# Mutating a minibinder against a YdhG-like protein

The binder covers a patch of strands and loops, mixing aromatic, polar and charged side chains, on a YdhG-like domain-containing protein from Lactobacillales. All structures and binding outcomes here come from computation, not measurement.

The target sequence, possibly one domain of the protein: MNTFTEFISAIEDPKHRARVEEVLTWVSETFPQLKTRIAWNQPMFTDHGTFIVGFSISKKHMAFTPEEAGISHFEDDLKAAKIDHTKGIVRMPWDQPFNYELLKQMIEFNIQDKAKIDKFWRPVKRT

The starting design, a 72-residue helical minibinder: MMKKLKKLVKELKKNPDDPELMRKILKQMNKIMKSGKYTKEDEKMFNKIYEEVRERLYKLGLEDILDELWDQ

Here is the predicted structure of the unmutated complex.
């Protein structure tokens, strides 16, 4: 799997496929400076060679990750809006409207916060 | 880290429906991915391992475990 088109085409449920195409297109149009790639068979957006956001799907949700720092930065907002999340991903159930405002804010945060990072991932904390 | 991943994959071949082995594989792949210390050849192998784990988890109805690639 090498392209977003191939990722989208592999989605069997037509409603899920349409949602994923809509969301990925929206990111490309809203942030035209981001580059696309497939890594780990998952669609990703990058800026100057750094990871900004990656997407995955399951039976019940579309998920995205802005890295742990992106989730922790918005933790209070996620809790206040009762958005299902873990340390590493945000879950967007298929049967709910997709929260584009949250996705936009997390992408904007990562673009700014990672502007001077030259590695693909944020540095790993040694604890 | 690659040595541990290869060992876990060998164990999966012996126990192909064990979801805890698949969790361990995904956790180890996340650790290697976040280290940034892997070759282009390692990345190709990771993609093959991911697809095998994905197919098995889908057959078992446990595909939500795939989220754990990110959740460490």

Each mutant is built from the best design so far and compared with it. Mutated residues are always the binder's, and the residues they touch are the target's.

## Mutant 1: p.Asp67Leu and p.Leu69Ile

In helix 4, Asp67 hydrogen-bonds to target His61, contacts Ile89 and forms a salt bridge with Arg91. Leu69 grazes target Trp40 and Gln42. Does this mutant retain, exceed or fall short of the starting design's predicted binding?

Result: It falls short. No reliable binding arrangement emerges, so contacts cannot show which mutation is responsible.

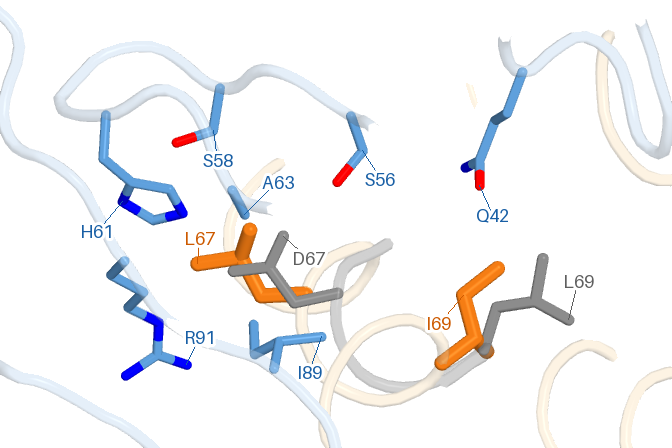
Mutations p.Asp67Leu and p.Leu69Ile overlaid on the earlier pose near target Gln42, His61 and Arg91, with old side chains gray, new ones orange and target residues blue. Throughout, dashed lines are the polar contacts of just the one model drawn; a bond that most other predictions lack is treated as absent in the text.

## Mutant 2: p.Lys34Trp, p.Glu51Trp and p.Trp70Leu

Lys34 (helix 2) brushes target Trp121 and Val124, and Glu51 (helix 3) hydrogen-bonds to Asn41. Trp70 (helix 4) lies against target Gln42, Met44, Thr65, Ile89 and Trp121. What do these mutations do to binding?

Result: Nothing notable; predicted binding holds steady, and the starting design stays. Leu70 reaches only target Ser56 and Thr65, but Trp34 meets Glu67 and Trp121, while Trp51 keeps the Asn41 bond and adds Met1. These gains may offset the smaller side chain at 70.

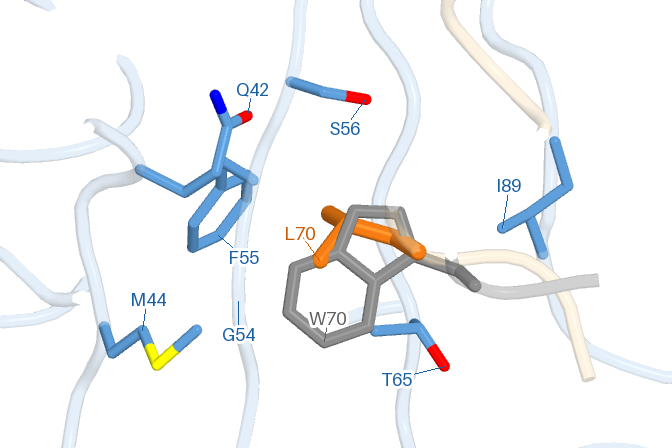
Mutation p.Trp70Leu beside target Gln42, Met44, Ser56, Thr65 and Ile89.

## Mutant 3: p.Arg54Glu and p.Glu63Ser

Arg54 (helix 3) has no lasting target contact, and Glu63 (helix 4) rests on target Lys59. True or false: these mutations weaken binding.

Result: False; predicted binding strengthens, and this becomes the best design so far. Ser63 contacts target Ser58 and hydrogen-bonds to the Lys59 backbone, and binder Tyr58 now reaches Ser58 too. A short side chain may let the helix approach this loop. Glu54 makes no steady contact, though its charge could contribute.

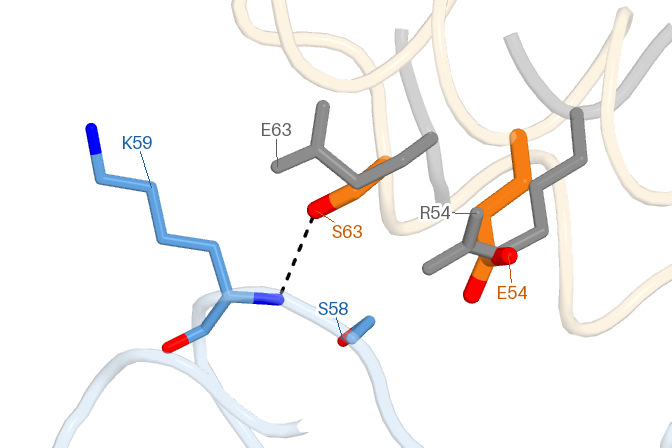
Mutations p.Glu63Ser and p.Arg54Glu with target Ser58 and Lys59.

## Mutant 4: p.Asn47Thr, p.Ser63Asp and p.Leu66Ser

Asn47 (helix 3) hydrogen-bonds to the backbone of target Trp40 and Asn41. In helix 4, Ser63 holds the Lys59 backbone and Leu66 skims Ile57. What is the call: keep, cut or indifferent?

Result: Cut; predicted binding worsens. Thr47 still touches both partners but without hydrogen bonds, Asp63 only grazes its loop, and Ser66 has no stable contact. Losing bonds to two target loops plausibly explains the decline.

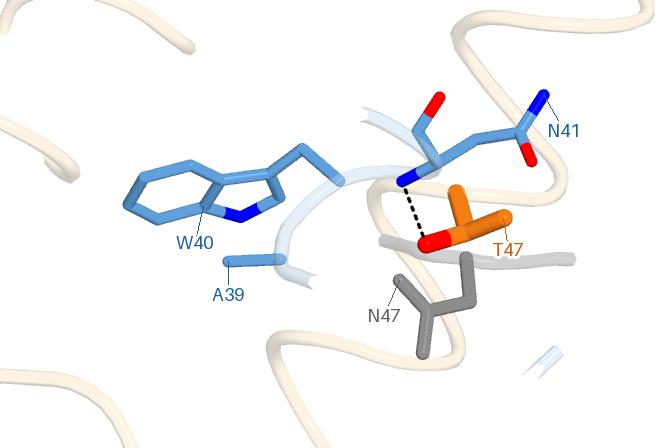
Mutation p.Asn47Thr beside target Ala39, Trp40 and Asn41.

## Mutant 5: p.Asp67Leu and p.Leu69Ile

This pair returns, now alongside Glu54 and Ser63. Asp67 still engages target His61, Ile89 and Arg91, while Leu69 rests against Gln42. In which direction does affinity shift?

Result: Sharply downward, by prediction, with no dependable placement on the target. Either the lost salt bridge or isoleucine, whose early branching suits helices less well than leucine, could be responsible.

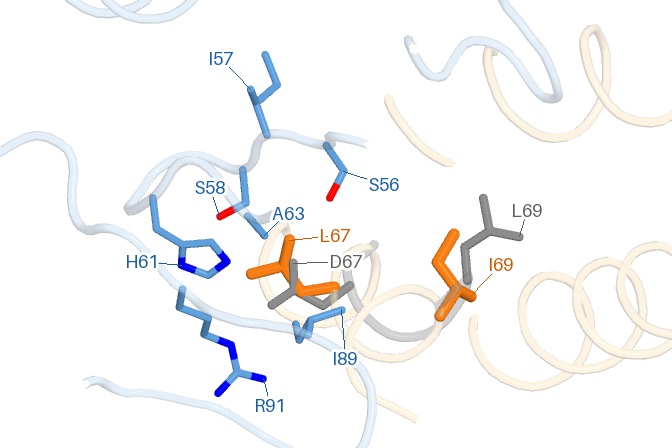
Mutations p.Asp67Leu and p.Leu69Ile overlaid on the earlier pose near target His61, Ile89 and Arg91.

## Mutant 6: p.Met29Trp and p.Tyr38Leu

Met29 (helix 2) and Tyr38 (the following loop) both press against target Trp40. Determine whether this mutant retains, exceeds or falls short of the binding of the best design so far.

Result: It falls far short in the prediction, and its position is uncertain. Enlarging one neighbour of Trp40 while shrinking another may spoil the fit around that ring.

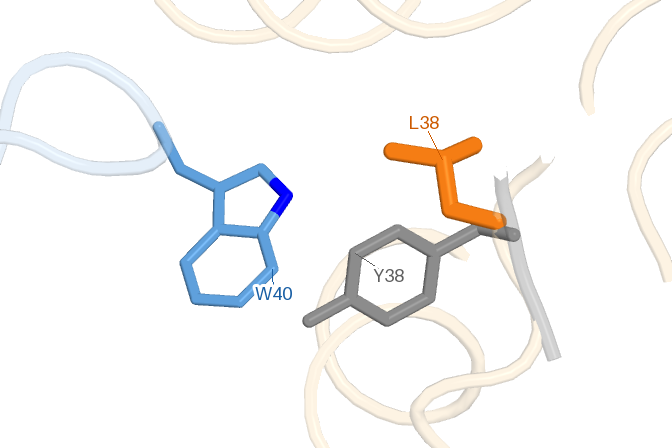
Mutation p.Tyr38Leu overlaid on the earlier pose beside target Trp40.

## Mutant 7: p.Met33Ile, p.Lys34Asp and p.Asp64Asn

In helix 2, Met33 touches target Trp40 and Trp121, bonding to the latter through its own backbone, and Lys34 lies on Trp121. Asp64 (helix 4) hydrogen-bonds to target Ser58. What happens to binding?

Result: It is predicted to weaken, and no trustworthy complex forms. Shorter side chains at 33 and 34 may cover the tryptophans poorly, though the lost charge at 64 could also matter.

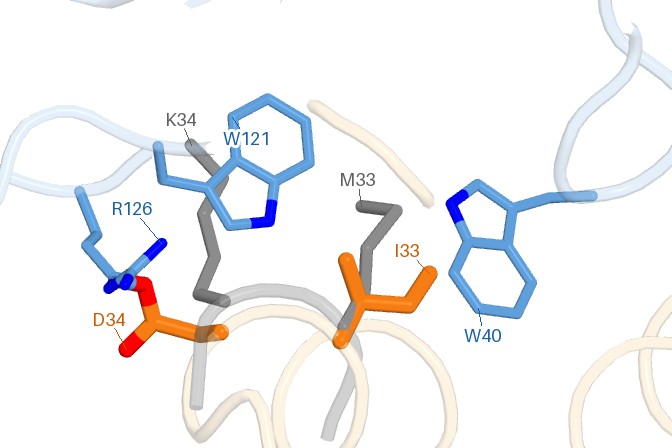
Mutations p.Met33Ile and p.Lys34Asp near target Trp40, Trp121 and Arg126.

## Mutant 8: p.Asp67Glu and p.Leu69Phe

Asp67 pairs with target His61 and Arg91, and Leu69 contacts Gln42. True or false: lengthening the acid and enlarging the leucine weakens binding.

Result: True; predicted binding is weaker, with no settled arrangement. Keeping the negative charge is not enough here, and either larger side chain might crowd helix 4.

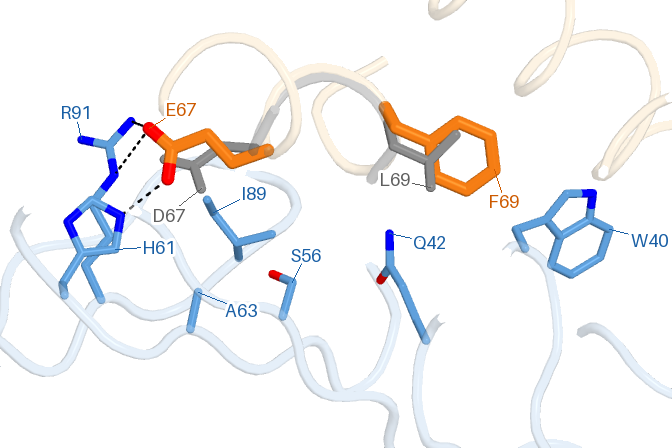
Mutations p.Asp67Glu and p.Leu69Phe near target Gln42, His61 and Arg91.

## Mutant 9: p.Phe46Ala, p.Glu51Ser and p.Asp67Leu

In helix 3, Phe46 leans on target Trp40 and Glu51 now only brushes Asn41. Asp67 holds its bonds to target His61 and Arg91. Keep, cut or indifferent?

Result: Keep; predicted binding improves greatly, making this the best design so far. Ala46 still touches Trp40, and Ser51 hydrogen-bonds to Asn41. Leu67 nestles against target Ser56, Ile57, Ser58, Ala63 and Arg91, while binder Asp64 takes over bonding to His61.

Leucine may suit this strand surface because it packs without the cost of stripping water from a charge, although the three mutations share the credit. Its presence here also casts suspicion on Ile69 in mutants 1 and 5.

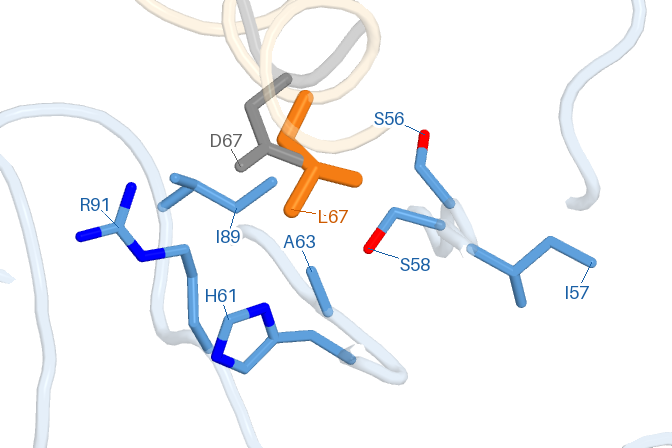
Mutation p.Asp67Leu among target Ser56, Ile57, Ser58, Ala63 and Arg91.

## Mutant 10: p.Asn47Gln and p.Trp70Ile

Asn47 grips the target's Trp40–Asn41 loop. Trp70 spans target Gln42, Met44, Phe51, Thr65 and Ile89 and hydrogen-bonds to Ser56. Predict which way affinity moves.

Result: Downward; it likely drops steeply, and the binder cannot be placed reliably. Glutamine may overshoot the backbone that asparagine reaches. Isoleucine cannot match tryptophan's breadth, but mutant 2 tolerates leucine there amid other mutations, so size alone is an uncertain explanation.

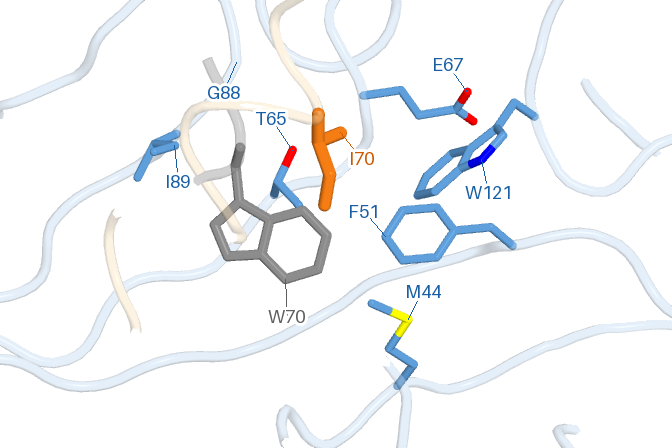
Mutation p.Trp70Ile near target Met44, Phe51, Thr65 and Ile89.

## Mutant 11: p.Lys3Glu and p.Leu67Asp

Lys3 (helix 1) makes no persistent target contact, while Leu67 sits between target Ser56, Ala63 and Arg91. Is the binding of the best design so far retained, exceeded or not reached?

Result: Not reached; predicted binding declines. Asp67 recovers its bonds to His61 and Arg91, but the leucine's broad packing and binder Asp64's bond to His61 disappear. Since Glu3 remains out of contact, this is the clearest hint that leucine is worth more at 67 than a salt bridge.

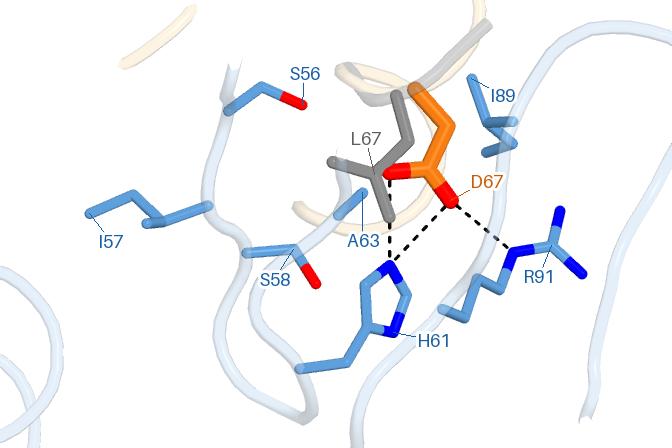
Mutation p.Leu67Asp near target His61, Ile89 and Arg91.

## Mutant 12: p.Lys34Ser and p.Tyr50Phe

Lys34 lies along target Trp121. Tyr50 (helix 3) contacts target Asn41 and Gln42, hydrogen-bonding to the latter. What does this pair do to binding?

Result: It weakens predicted binding greatly. Ser34 hardly reaches Trp121, and Phe50, lacking the hydroxyl, keeps only its packing on Gln42. Both losses probably count, but their shares are unknown.

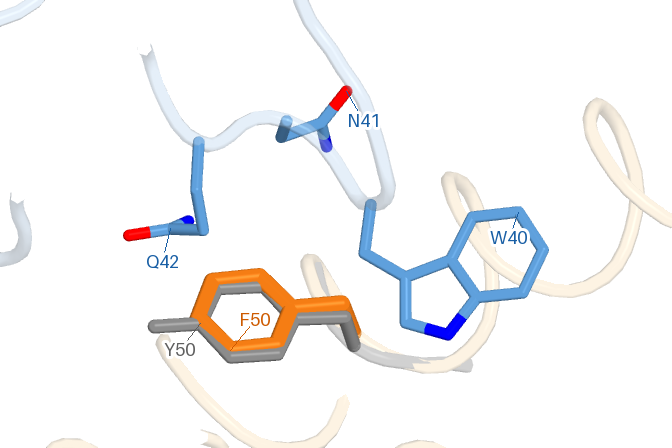
Mutation p.Tyr50Phe beside target Trp40, Asn41 and Gln42.

## Mutant 13: p.Ser63Asn and p.Leu69Glu

Ser63 touches target Ser58 and bonds to the Lys59 backbone, while Leu69 lies against Gln42. True or false: this mutant is a weaker binder.

Result: True; it is predicted to be much weaker, with no convincing pose. Asparagine may be too bulky beside the loop, and glutamate puts a charge where a hydrophobic side chain may support helix 4.

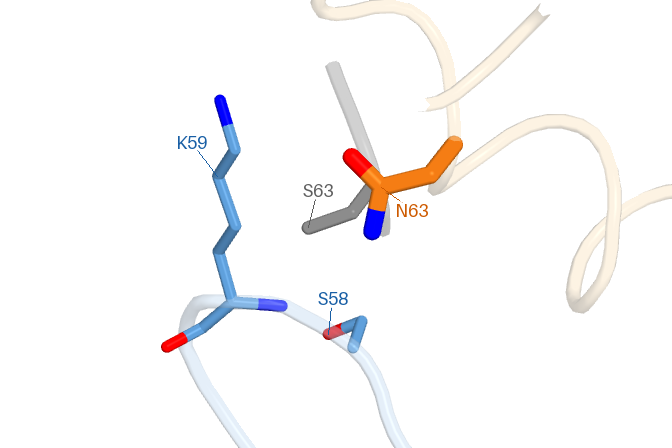
Mutation p.Ser63Asn beside target Ser58 and Lys59.

## Mutant 14: p.Glu43Met, p.Asp71Gln and p.Gln72Lys

Glu43 (helix 3) grazes target Ala39 and Trp40. In the binder's tail, Asp71 hydrogen-bonds to target Thr86 and the Gly88 backbone, and Gln72 brushes Glu68. Should these be kept, cut or treated as indifferent?

Result: Cut; predicted binding worsens markedly, and the placement is unreliable. Disturbing Asp71's bonds is a plausible cause, though it is never mutated alone.

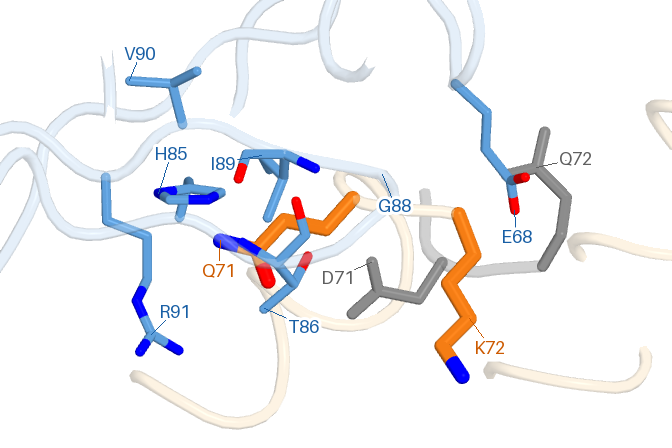
Mutations p.Asp71Gln and p.Gln72Lys overlaid on the earlier pose near target Glu68, Thr86 and Gly88.

## Mutant 15: p.Asn30His and p.Gln72Asn

Asn30 (helix 2) has no regular target partner, and Gln72 only skims target Glu68. Which way does affinity shift?

Result: Upward; it likely rises, and this becomes the best design so far. Asn72 hydrogen-bonds to Glu68, perhaps because its shorter amide is better positioned. Binder Lys34 gains a salt bridge with target Glu67, and binder Glu43 bonds to the Trp40 backbone. His30 makes no steady contact, so any contribution is probably indirect.

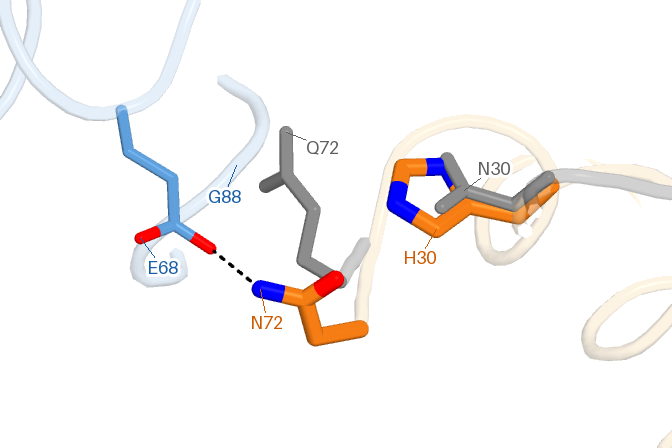
Mutations p.Gln72Asn and p.Asn30His with target Glu68 and Gly88.

## Mutant 16: p.Asn47Gln and p.Asp64Glu

Asn47 contacts target Trp40 and bonds to the Asn41 backbone, while Asp64 hydrogen-bonds to Ser58 and His61. With each lengthened by one carbon, does the mutant retain, exceed or fall short of the best design so far?

Result: Its predicted binding falls far short, and no credible complex emerges. These hydrogen bonds may require an exact reach. Gln47 also appears in mutant 10, making it a suspect without clearing Glu64.

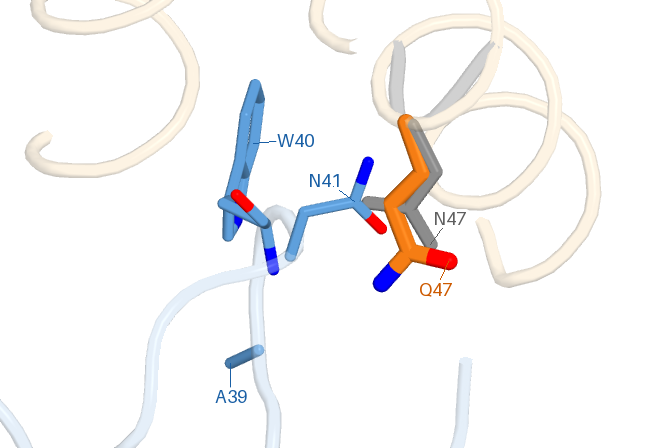
Mutation p.Asn47Gln overlaid on the earlier pose beside target Ala39, Trp40 and Asn41.

## The best design overall

Mutant 15 is the best overall, with a confidently modelled interface and far better predicted binding than the start. It carries p.Asn30His, p.Phe46Ala, p.Glu51Ser, p.Arg54Glu, p.Glu63Ser, p.Asp67Leu and p.Gln72Asn.

Its sequence: MMKKLKKLVKELKKNPDDPELMRKILKQMHKIMKSGKYTKEDEKMANKIYSEVEERLYKLGLSDILLELWDN

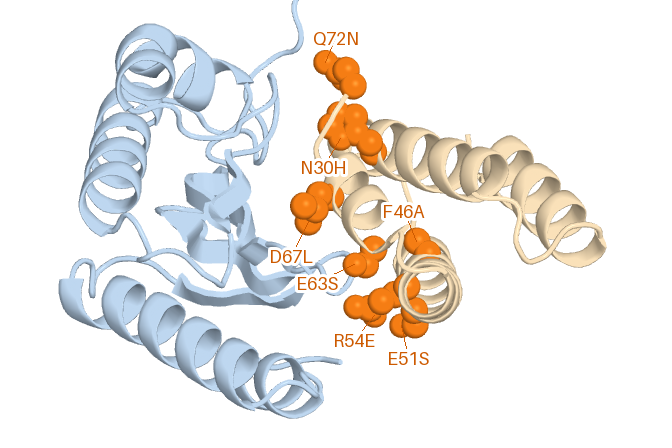
The whole final complex, with the target pale blue, the binder pale orange and side chains that differ from the start as orange spheres.

## What this target wants from a binder

The predictions favor enclosing target Trp40 with binder Met29, Ile32, Met33, Tyr38 and Ala46, and covering Trp121 with long side chains at 33 and 34. Target Asn41 and Gln42 suit hydrogen-bonding partners: Asn47, Tyr50 and Ser51.

Across the target's strands, they favor hydrophobic packing from binder Leu67, Leu69 and Trp70. Short polar residues flank these: binder Ser63 and Asp64 at target Ser58, Lys59 and His61, and binder Asp71 and Asn72 at target Thr86, Gly88 and Glu68.

The predictions disfavor lengthening those short polar side chains, replacing Asn47 or Leu69, shortening Lys34, removing Tyr50's hydroxyl and putting an acid at 67. Because every mutant combines mutations, each of these preferences remains an inference.